Antibody Fv variants against a bacterial DUF86 domain-containing protein

A leucine one residue short of the chain's end was the most distinctive feature of this site, a hydrophobic side chain closing a helix rich in glutamate. It belonged to the target, a bacterial DUF86 domain-containing protein, possibly represented here by one domain. All structures and outcomes below were computed predictions, untested by experiment.

Target sequence: MKRSYTEFLQDILDAITEIELFVSGVSFEAFKLNREKTLAVVKLLEVIGEAVKKIPNERREHYPGIPWKSIAGMKDMLVHEYWQVDVAVVWATVQHSLPSLKAVVIKELEEMLG

Starting antibody Fv: VH: QVQLVQSGAEVKKPGSSVKVSCKASGGTYNKYRISWVRQAPGQGLEWMGWIRLNDGKANYAQKFQGRVIITADESSNTAYMELNSLKSEDTAVYYCAKFLFIAVEEGGRLGTRIESIWGQGTMVTVSS VL: DIVLTQTPLSLPVSLGDQASISCRSSQSLLDNDDDRALHWYLQKPGQSPKLLIYKISDRASGVPDRFSGSGSGTDFTLKISRVEAEDLGVYFCSQKVRGQPGTFGAGTKLELK

In silico complex, binder last:
């Protein structure tokens, strides 16, 4: 069955929520030393990047403050040569990009409810 | 945690206006969208409109366009719905509502579920 | 406007029965963006409405798994596998397709025989 637009929004929200759980109460120093957690967050960011590609451009244009292309290209940005992950970029993405993306996803889901 | 408390019941004459308040308890209200829904006695539900508290953007159902004004006071976490030129068919219970997005674990999967929070309702009676 | 027609309008049951409520839309709710914008609310006697199911089949937080939703296109169904006393009240379907006014069905009253 082909998945709908609002299901991709749900995927993004779920992934952000799981990332928030992984980093809750965690310092950057603790984060970068925990490879299991770091790799889990990278995987979730890749899920977000793939789901963002499914958001229609007309909807993206309503939110020009969101770096849509950078988020959609997350996979290429985060995974260079297997284990070569820039943990600082991962952390910065989580701290500075995800809150605004989450707000937009929530606004879009609220619109569907009435 | 979050609660919506509405102003009390009102009795109005045709042609007058009513303004219903909806105050959030919890201190995180200012980032939310508040919707207004009404229910005539023994009848179904009607969407009236909504407002986002943080930017003041409002949306109105076309049926009420020109008669309804939805506003917000971010500092007091309060939304208002004002309905003008009241008619007898405006007799109804008026509700404010919002949606919460809650992290849950279900069936071994972490995800997000939606929950609705409603005010207690405000009865507005329009009679001569 | 999209009209939602619920059947039945009144559904008498005994506790423990399975219950099924239908909601039919006057036009397809699937649009260019594949929206699943059909939802169910329950209003218990003397209470405010409460979201029960959203996006056709997703249960709202705290809603037990005896409630299920299904459907597509114009035909949608809410099922309760075993009715309990706290399930009594009026059930409304609702839609919000982008570019259209949101609407509710007229309601189905689930009540004891």
């Amino acid at each position: 069955m082909k998945r709908s637009y609002t299901e991709f929004l749900q995927d993004i929200l779920d992934a952000i929520t799981e990332i928030e759980l992984f980093v809750s109460g965690v310092s950057f120093e603790a984060f970068k030393l925990n490879r299991e957690k770091t790799l889990a967050v990278v995987k979730l960011l890749e899920v977000i990047g793939e789901a963002v590609k499914k958001i229609p451009n007309e909807r993206r244009e309503h939110y020009p403050g969101i770096p849509w292309k950078s988020i959609a290209g997350m996979k290429d940005m985060l995974v260079h040569e297997y284990w070569q992950v820039d943990v600082a970029v991962v952390w910065a993405t989580v701290q500075h990009s995800l809150p605004s993306l989450k707000a937009v996803v929530i606004k879009e889901l609220e619109e569907m409810l009435g | 945690q979050v609660q919506l408390v509405q102003s009390g019941a009102e009795v109005k004459k045709p042609g007058s206006s009513v303004k219903v308040s909806c105050k959030a308890s919890g201190g995180t209200y200012n980032k939310y969208r508040i919707s207004w829904v009404r229910q005539a006695p023994g009848q179904g539900l009607e969407w009236m409109g909504w407002i986002r508290l943080n930017d003041g953007k409002a949306n109105y159902a076309q049926k009420f366009q020109g008669r309804v004004i939805i506003t917000a006071d971010e500092s007091s976490n309060t939304a208002y719905m004002e309905l003008n030129s009241l008619k007898s068919e405006d007799t109804a219970v008026y509700y404010c509502a919002k949606f919460l997005f809650i992290a849950v674990e279900e069936g071994g999967r972490l995800g997000t579920r939606i929950e609705s929070i409603w005010g207690q309702g405000t009865m507005v009676t329009v009679s001569s | 406007d999209i009209v939602l027609t619920q059947t039945p309008l009144s559904l008498p049951v005994s506790l423990g029965d399975q219950a099924s409520i239908s909601c039919r839309s006057s036009q397809s709710l699937l649009d260019n963006d594949d929206d699943r914008a059909l939802h169910w609310y329950l209003q218990k006697p003397g209470q405010s409405p409460k979201l029960l199911i959203y996006k056709i089949s997703d249960r709202a937080s705290g809603v037990p798994d005896r409630f299920s939703g299904s459907g597509s296109g114009t035909d949608f169904t809410l099922k309760i596998s075993r009715v309990e006393a706290e399930d009594l009240g009026v059930y409304f379907c609702s839609q919000k397709v982008r570019g259209q006014p949101g609407t509710f069905g007229a309601g189905t009253k689930l009540e004891l025989k």

Numbering runs sequentially along each chain. Binder residues carry VH or VL, and all others belong to the target. At the start, VH F99, VH I114 and VL H39 surrounded that leucine, L113, while CDR-H3 also reached the target's first helix. Each variant was compared with the template, the best design up to that point.

With VH I114Y in place, predicted binding was weaker than for the starting template. The tyrosine in CDR-H3 still met L113, but VH F99 traded L113 for G114 and VH F101 lost I106. The larger ring may have crowded its neighbors.

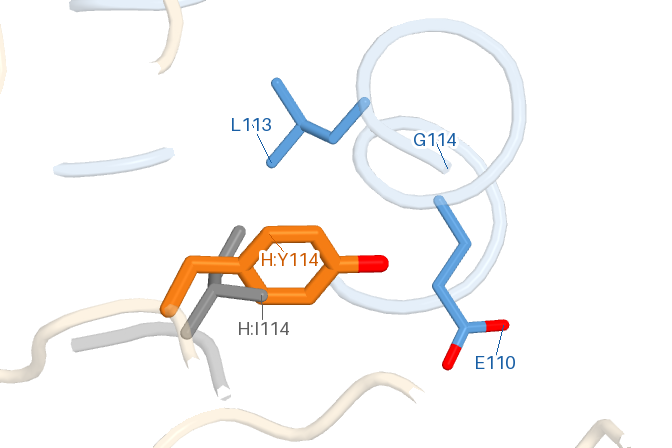
VH I114Y near E110, L113 and G114, with the old side chain gray, the new one orange and target residues blue. Here and below, any dashes link polar atoms that lie close in one sampled model; the text goes by what most predictions agree on, which may be fewer bonds.

Once VH F99L, VH R109T and VL K96N were introduced, the Fv became a far weaker binder in the prediction. VH F99 had rested against L113, VL K96 had paired with E111 and touched M112 and G114, and VH R109 had made no lasting contact. The variant could not be placed reliably, so lost grip on the helix end was only a plausible explanation.

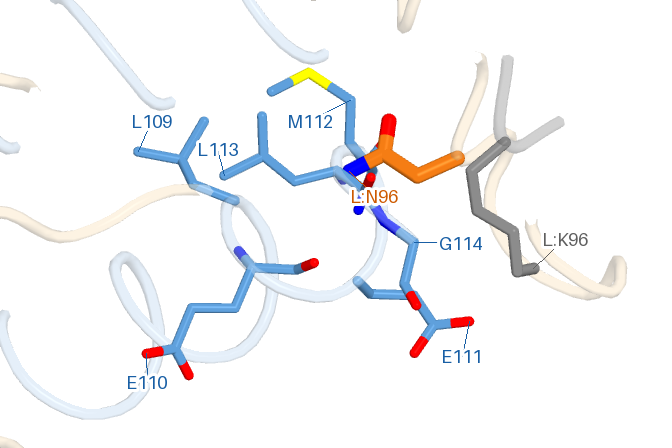
VL K96N, laid onto the template's pose, beside target residues L109 to G114.

With VL K55Y, the Fv was predicted to grip the target better. The CDR-L2 lysine had touched only M112. Tyrosine lay against T6, L109, M112 and L113 and hydrogen-bonded to the L109 backbone, so a ring with a polar tip appeared to suit this largely hydrophobic patch. This variant became the template.

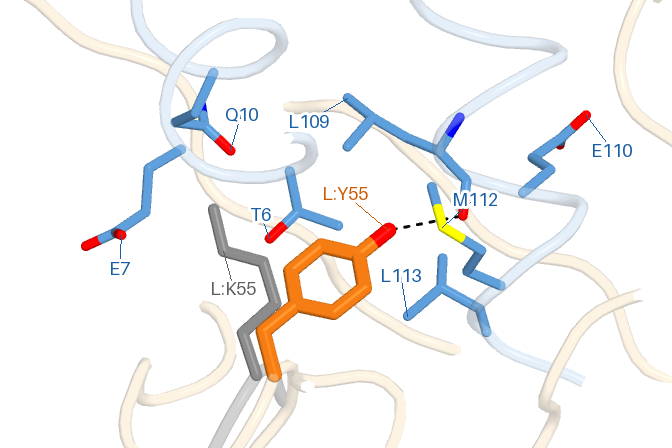
VL K55Y among T6, L109, M112 and L113.

With VH Y32F in place, modelled binding was about the same as for the template. The CDR-H1 tyrosine had leaned on I106 and E110, whereas phenylalanine only grazed E110, suggesting that those contacts contributed little. The template was kept.

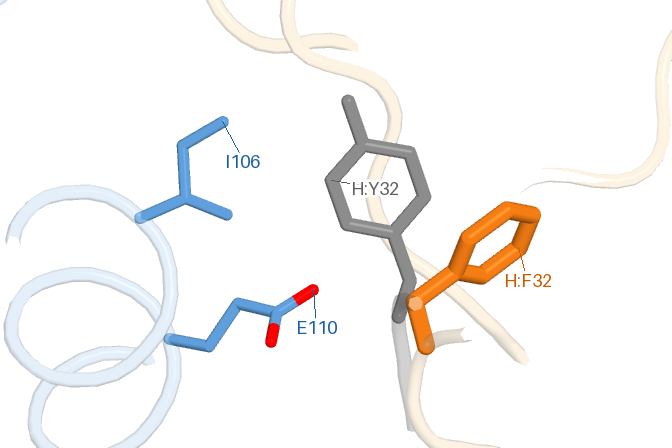
VH Y32F beside I106 and E110.

Once VH F101L, VH T112F and VL Y55R were introduced, the Fv was expected to bind much more weakly. VH L101 kept most of the ring's partners but lost L109. VH F112 touched L13 and T17 without threonine's hydrogen bonds to D14 and T17. VL R55 gained a salt bridge to E7 but gave up L109 and L113. Any of these losses could have contributed.

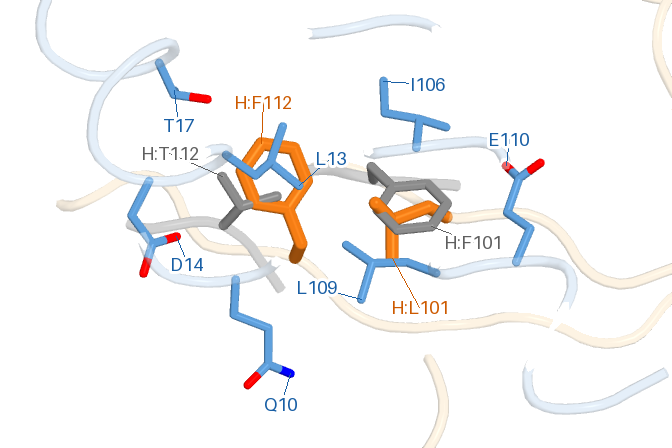
VH F101L and VH T112F near L13, D14, T17, I106 and L109.

With VH F99W, VL A37S and VL Y54A, the predicted grip stayed about the same. Tryptophan preserved the L113 contact and added G114, VL S37 eased away from M112, and VL position 54 remained marginal. A larger ring seemed acceptable, although offsetting effects were possible. None was carried forward.

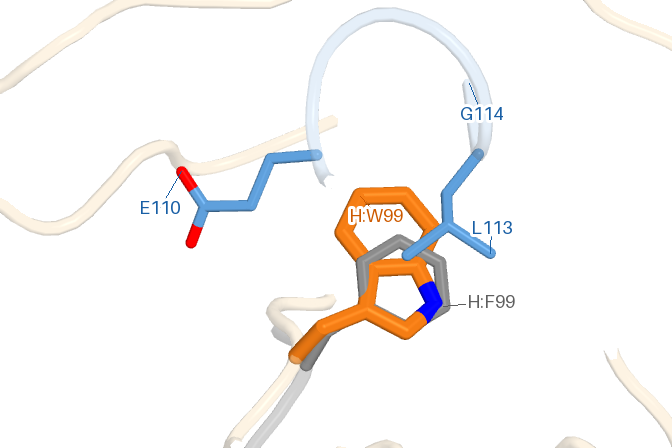
VH F99W beside L113 and G114.

With VH L110E, VH T112S and VL Y54L in place, computed binding was far weaker than for the template. VH L110 had covered T17, E18 and L21, but glutamate found no stable partner, perhaps repelled by E18. VH S112 still hydrogen-bonded to D14 but lost L13 and T17, and VL L54 lost tyrosine's faint contacts. The whole pose moved, and VH F99 left L113.

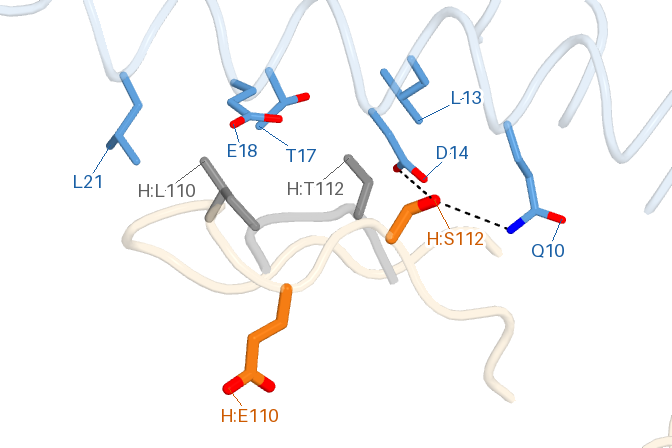
VH T112S and VH L110E along the helix bearing Q10, D14, E18 and L21.

Once VH Y32P, VH R33L and VL Y55K were introduced, the modelled Fv became a much weaker binder. VH P32 left I106 and E110, VH L33 lacked arginine's hydrogen bond to the E110 backbone, and VL K55 only brushed T6 and Q10. Removing positive charge beside an acidic helix was a reasonable suspect, but the replacements could not be separated.

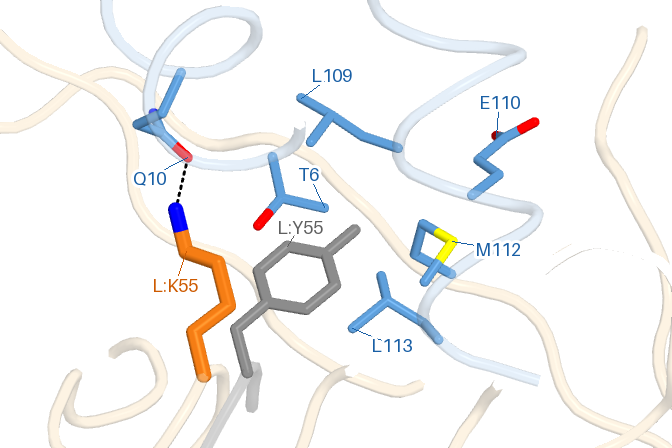
VL Y55K near T6, Q10, L109 and M112.

With VH K31I, VH R33I and VL D33Q, the Fv was predicted to grip far worse. VH position 31 had no regular partner either way. VL Q33 exchanged an unfavorable approach to E58 for contact with P56. VH I33 stayed against E110 but no longer bonded to its backbone, again casting suspicion on the missing arginine.

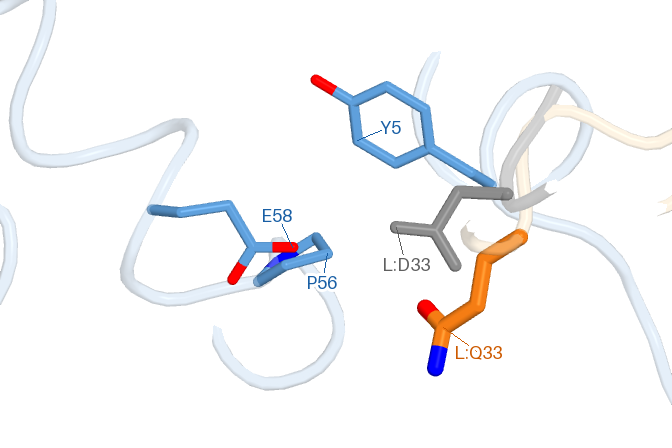
VL D33Q near Y5, P56 and E58.

With VH N54D, VL D33Y and VL Y55K in place, predicted binding was stronger than for the template. In CDR-H2, the previously unengaged VH position 54 formed a salt bridge with K107. In CDR-L1, tyrosine removed the like-charge approach to E58, hydrogen-bonded to it, nestled against Y5, P56 and R59, and paired backbones with Y5. VL K55 kept T6 and M112 but lost L109 and L113. The first two replacements probably outweighed that loss, though neither was tried alone. All three entered the new template.

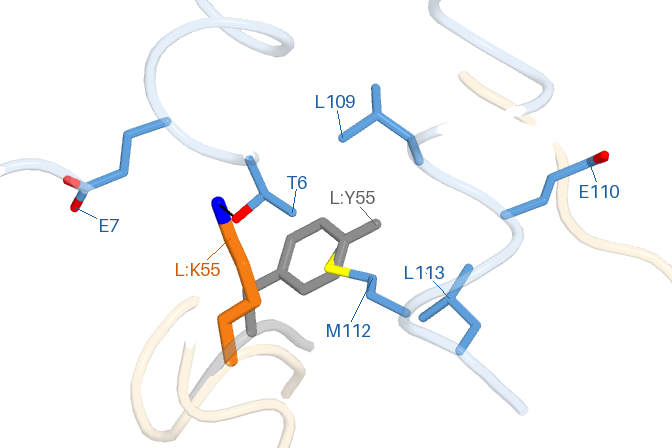
VL Y55K beside T6, L109, M112 and L113.

Once VH Y32K was introduced, the Fv was predicted to be neither a tighter nor a weaker binder. Tyrosine's contacts with A103, I106 and K107 gave way to a glancing one with E110, further evidence that this position bore little load. The template stood.

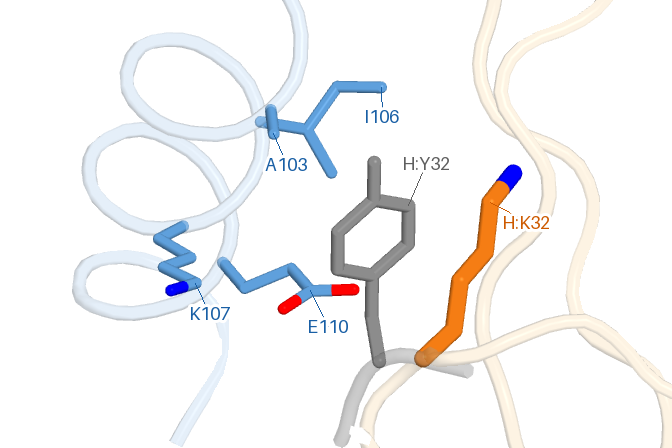
VH Y32K near A103, I106, K107 and E110.

With VH G111E, the modelled grip was about the same. Glycine and glutamate alike only skimmed D14, so the added charge apparently stayed clear of that acid. The replacement was not kept.

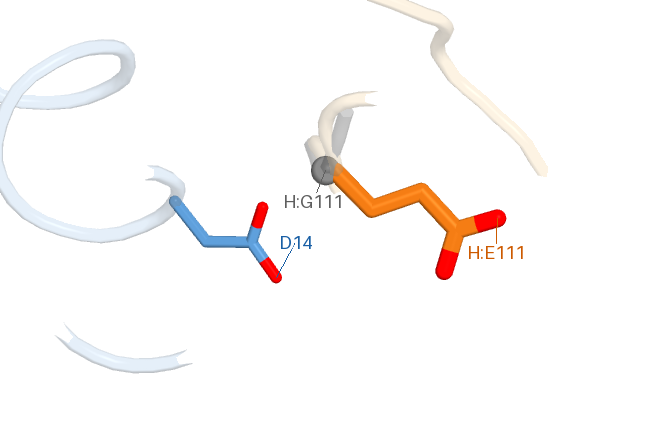
VH G111E beside D14.

With VH Y32L, VL Y33D and VL D34G in place, binding was expected to be weaker than for the template. VH L32 fell out of contact. VL D33 retained only the backbone pairing with Y5, VL G34 lost the salt bridge to K2, and neighboring VL D35 lost its hydrogen bonds to S4 and T6. Given the tolerance at VH position 32, the CDR-L1 replacements were the likelier cause.

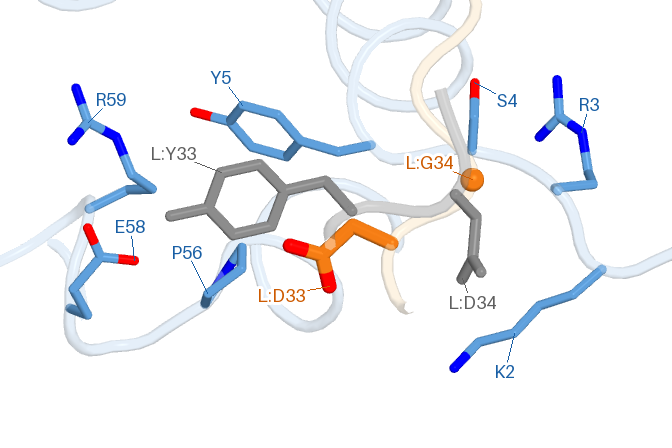
VL Y33D and VL D34G near K2, S4, Y5, P56, E58 and R59.

Once VH D55E, VH F101R and VH G111S were introduced, the Fv became a far weaker binder by prediction. VH E55 preserved the salt bridge to K107, though VH D54 lost its own, and VH S111 still just skimmed D14. VH R101 hydrogen-bonded to Q10 but abandoned I106 and E110. Placing a charge against L13 and L109 was probably the main cost.

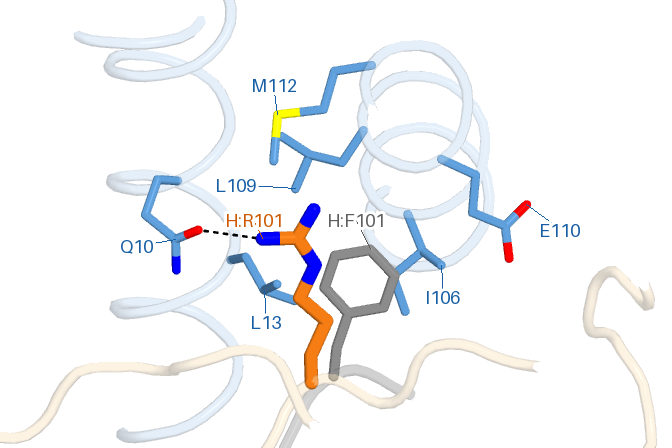
VH F101R among Q10, L13, I106, L109 and E110.

With VH T112Y, VL D35S and VL K55R, the predicted grip was worse. VH Y112 kept a hydrogen bond to Q10 but lost those to D14, and VL S35 gave up aspartate's bonds to S4 and T6. VL R55 gained a salt bridge with E7, which apparently did not make up for the lost polar contacts.

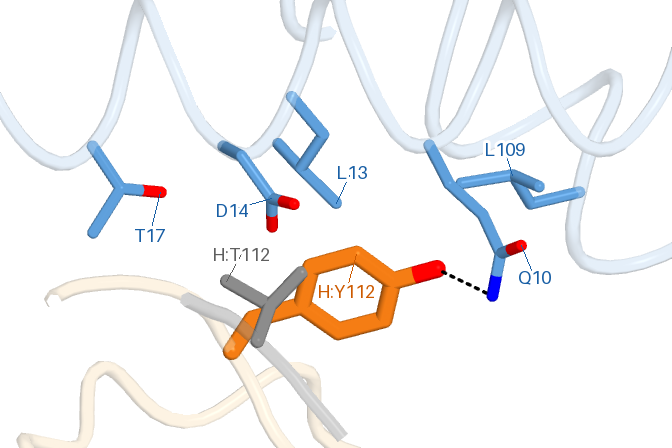
VH T112Y beside Q10, L13, D14 and T17.

The best design overall was the variant that combined VH N54D and VL D33Y with the return to VL K55. It differed from the start at just those first two positions, was predicted to bind more strongly, and had a confidently modelled interface.

Final design: VH: QVQLVQSGAEVKKPGSSVKVSCKASGGTYNKYRISWVRQAPGQGLEWMGWIRLDDGKANYAQKFQGRVIITADESSNTAYMELNSLKSEDTAVYYCAKFLFIAVEEGGRLGTRIESIWGQGTMVTVSS VL: DIVLTQTPLSLPVSLGDQASISCRSSQSLLDNYDDRALHWYLQKPGQSPKLLIYKISDRASGVPDRFSGSGSGTDFTLKISRVEAEDLGVYFCSQKVRGQPGTFGAGTKLELK

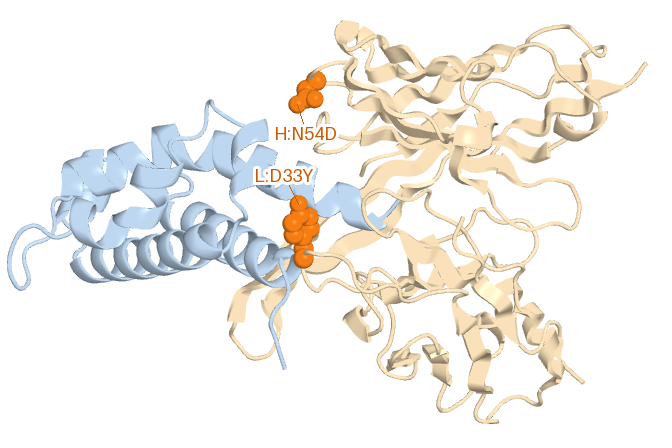
The final complex, with the target pale blue, the binder pale orange and side chains that differ from the start as orange spheres.

The predictions favored hydrophobic cover for both helices: VH F101 across L13, I106 and L109, VH L110 at L21, and an aromatic VH position 99 with compact VH I114 at L113. They favored a small hydroxyl side chain, VH T112, at D14, and complementary charges around the edge: VH R33 and VL K96 at E111, VH D54 and VH D55 at K107, and VL D34 at K2. VL Y33 suited the patch around Y5 and E58, with VL D35 bonding to S4 and T6. Much of this rested on combined replacements. VL K55Y helped on its own but was never tried alongside VL Y33, while VH positions 32 and 111 appeared permissive. The predictions argued against charge at VH position 101 or 110, bulky rings at VH position 112 or 114, aliphatic replacements for VH R33, and an acid facing E58.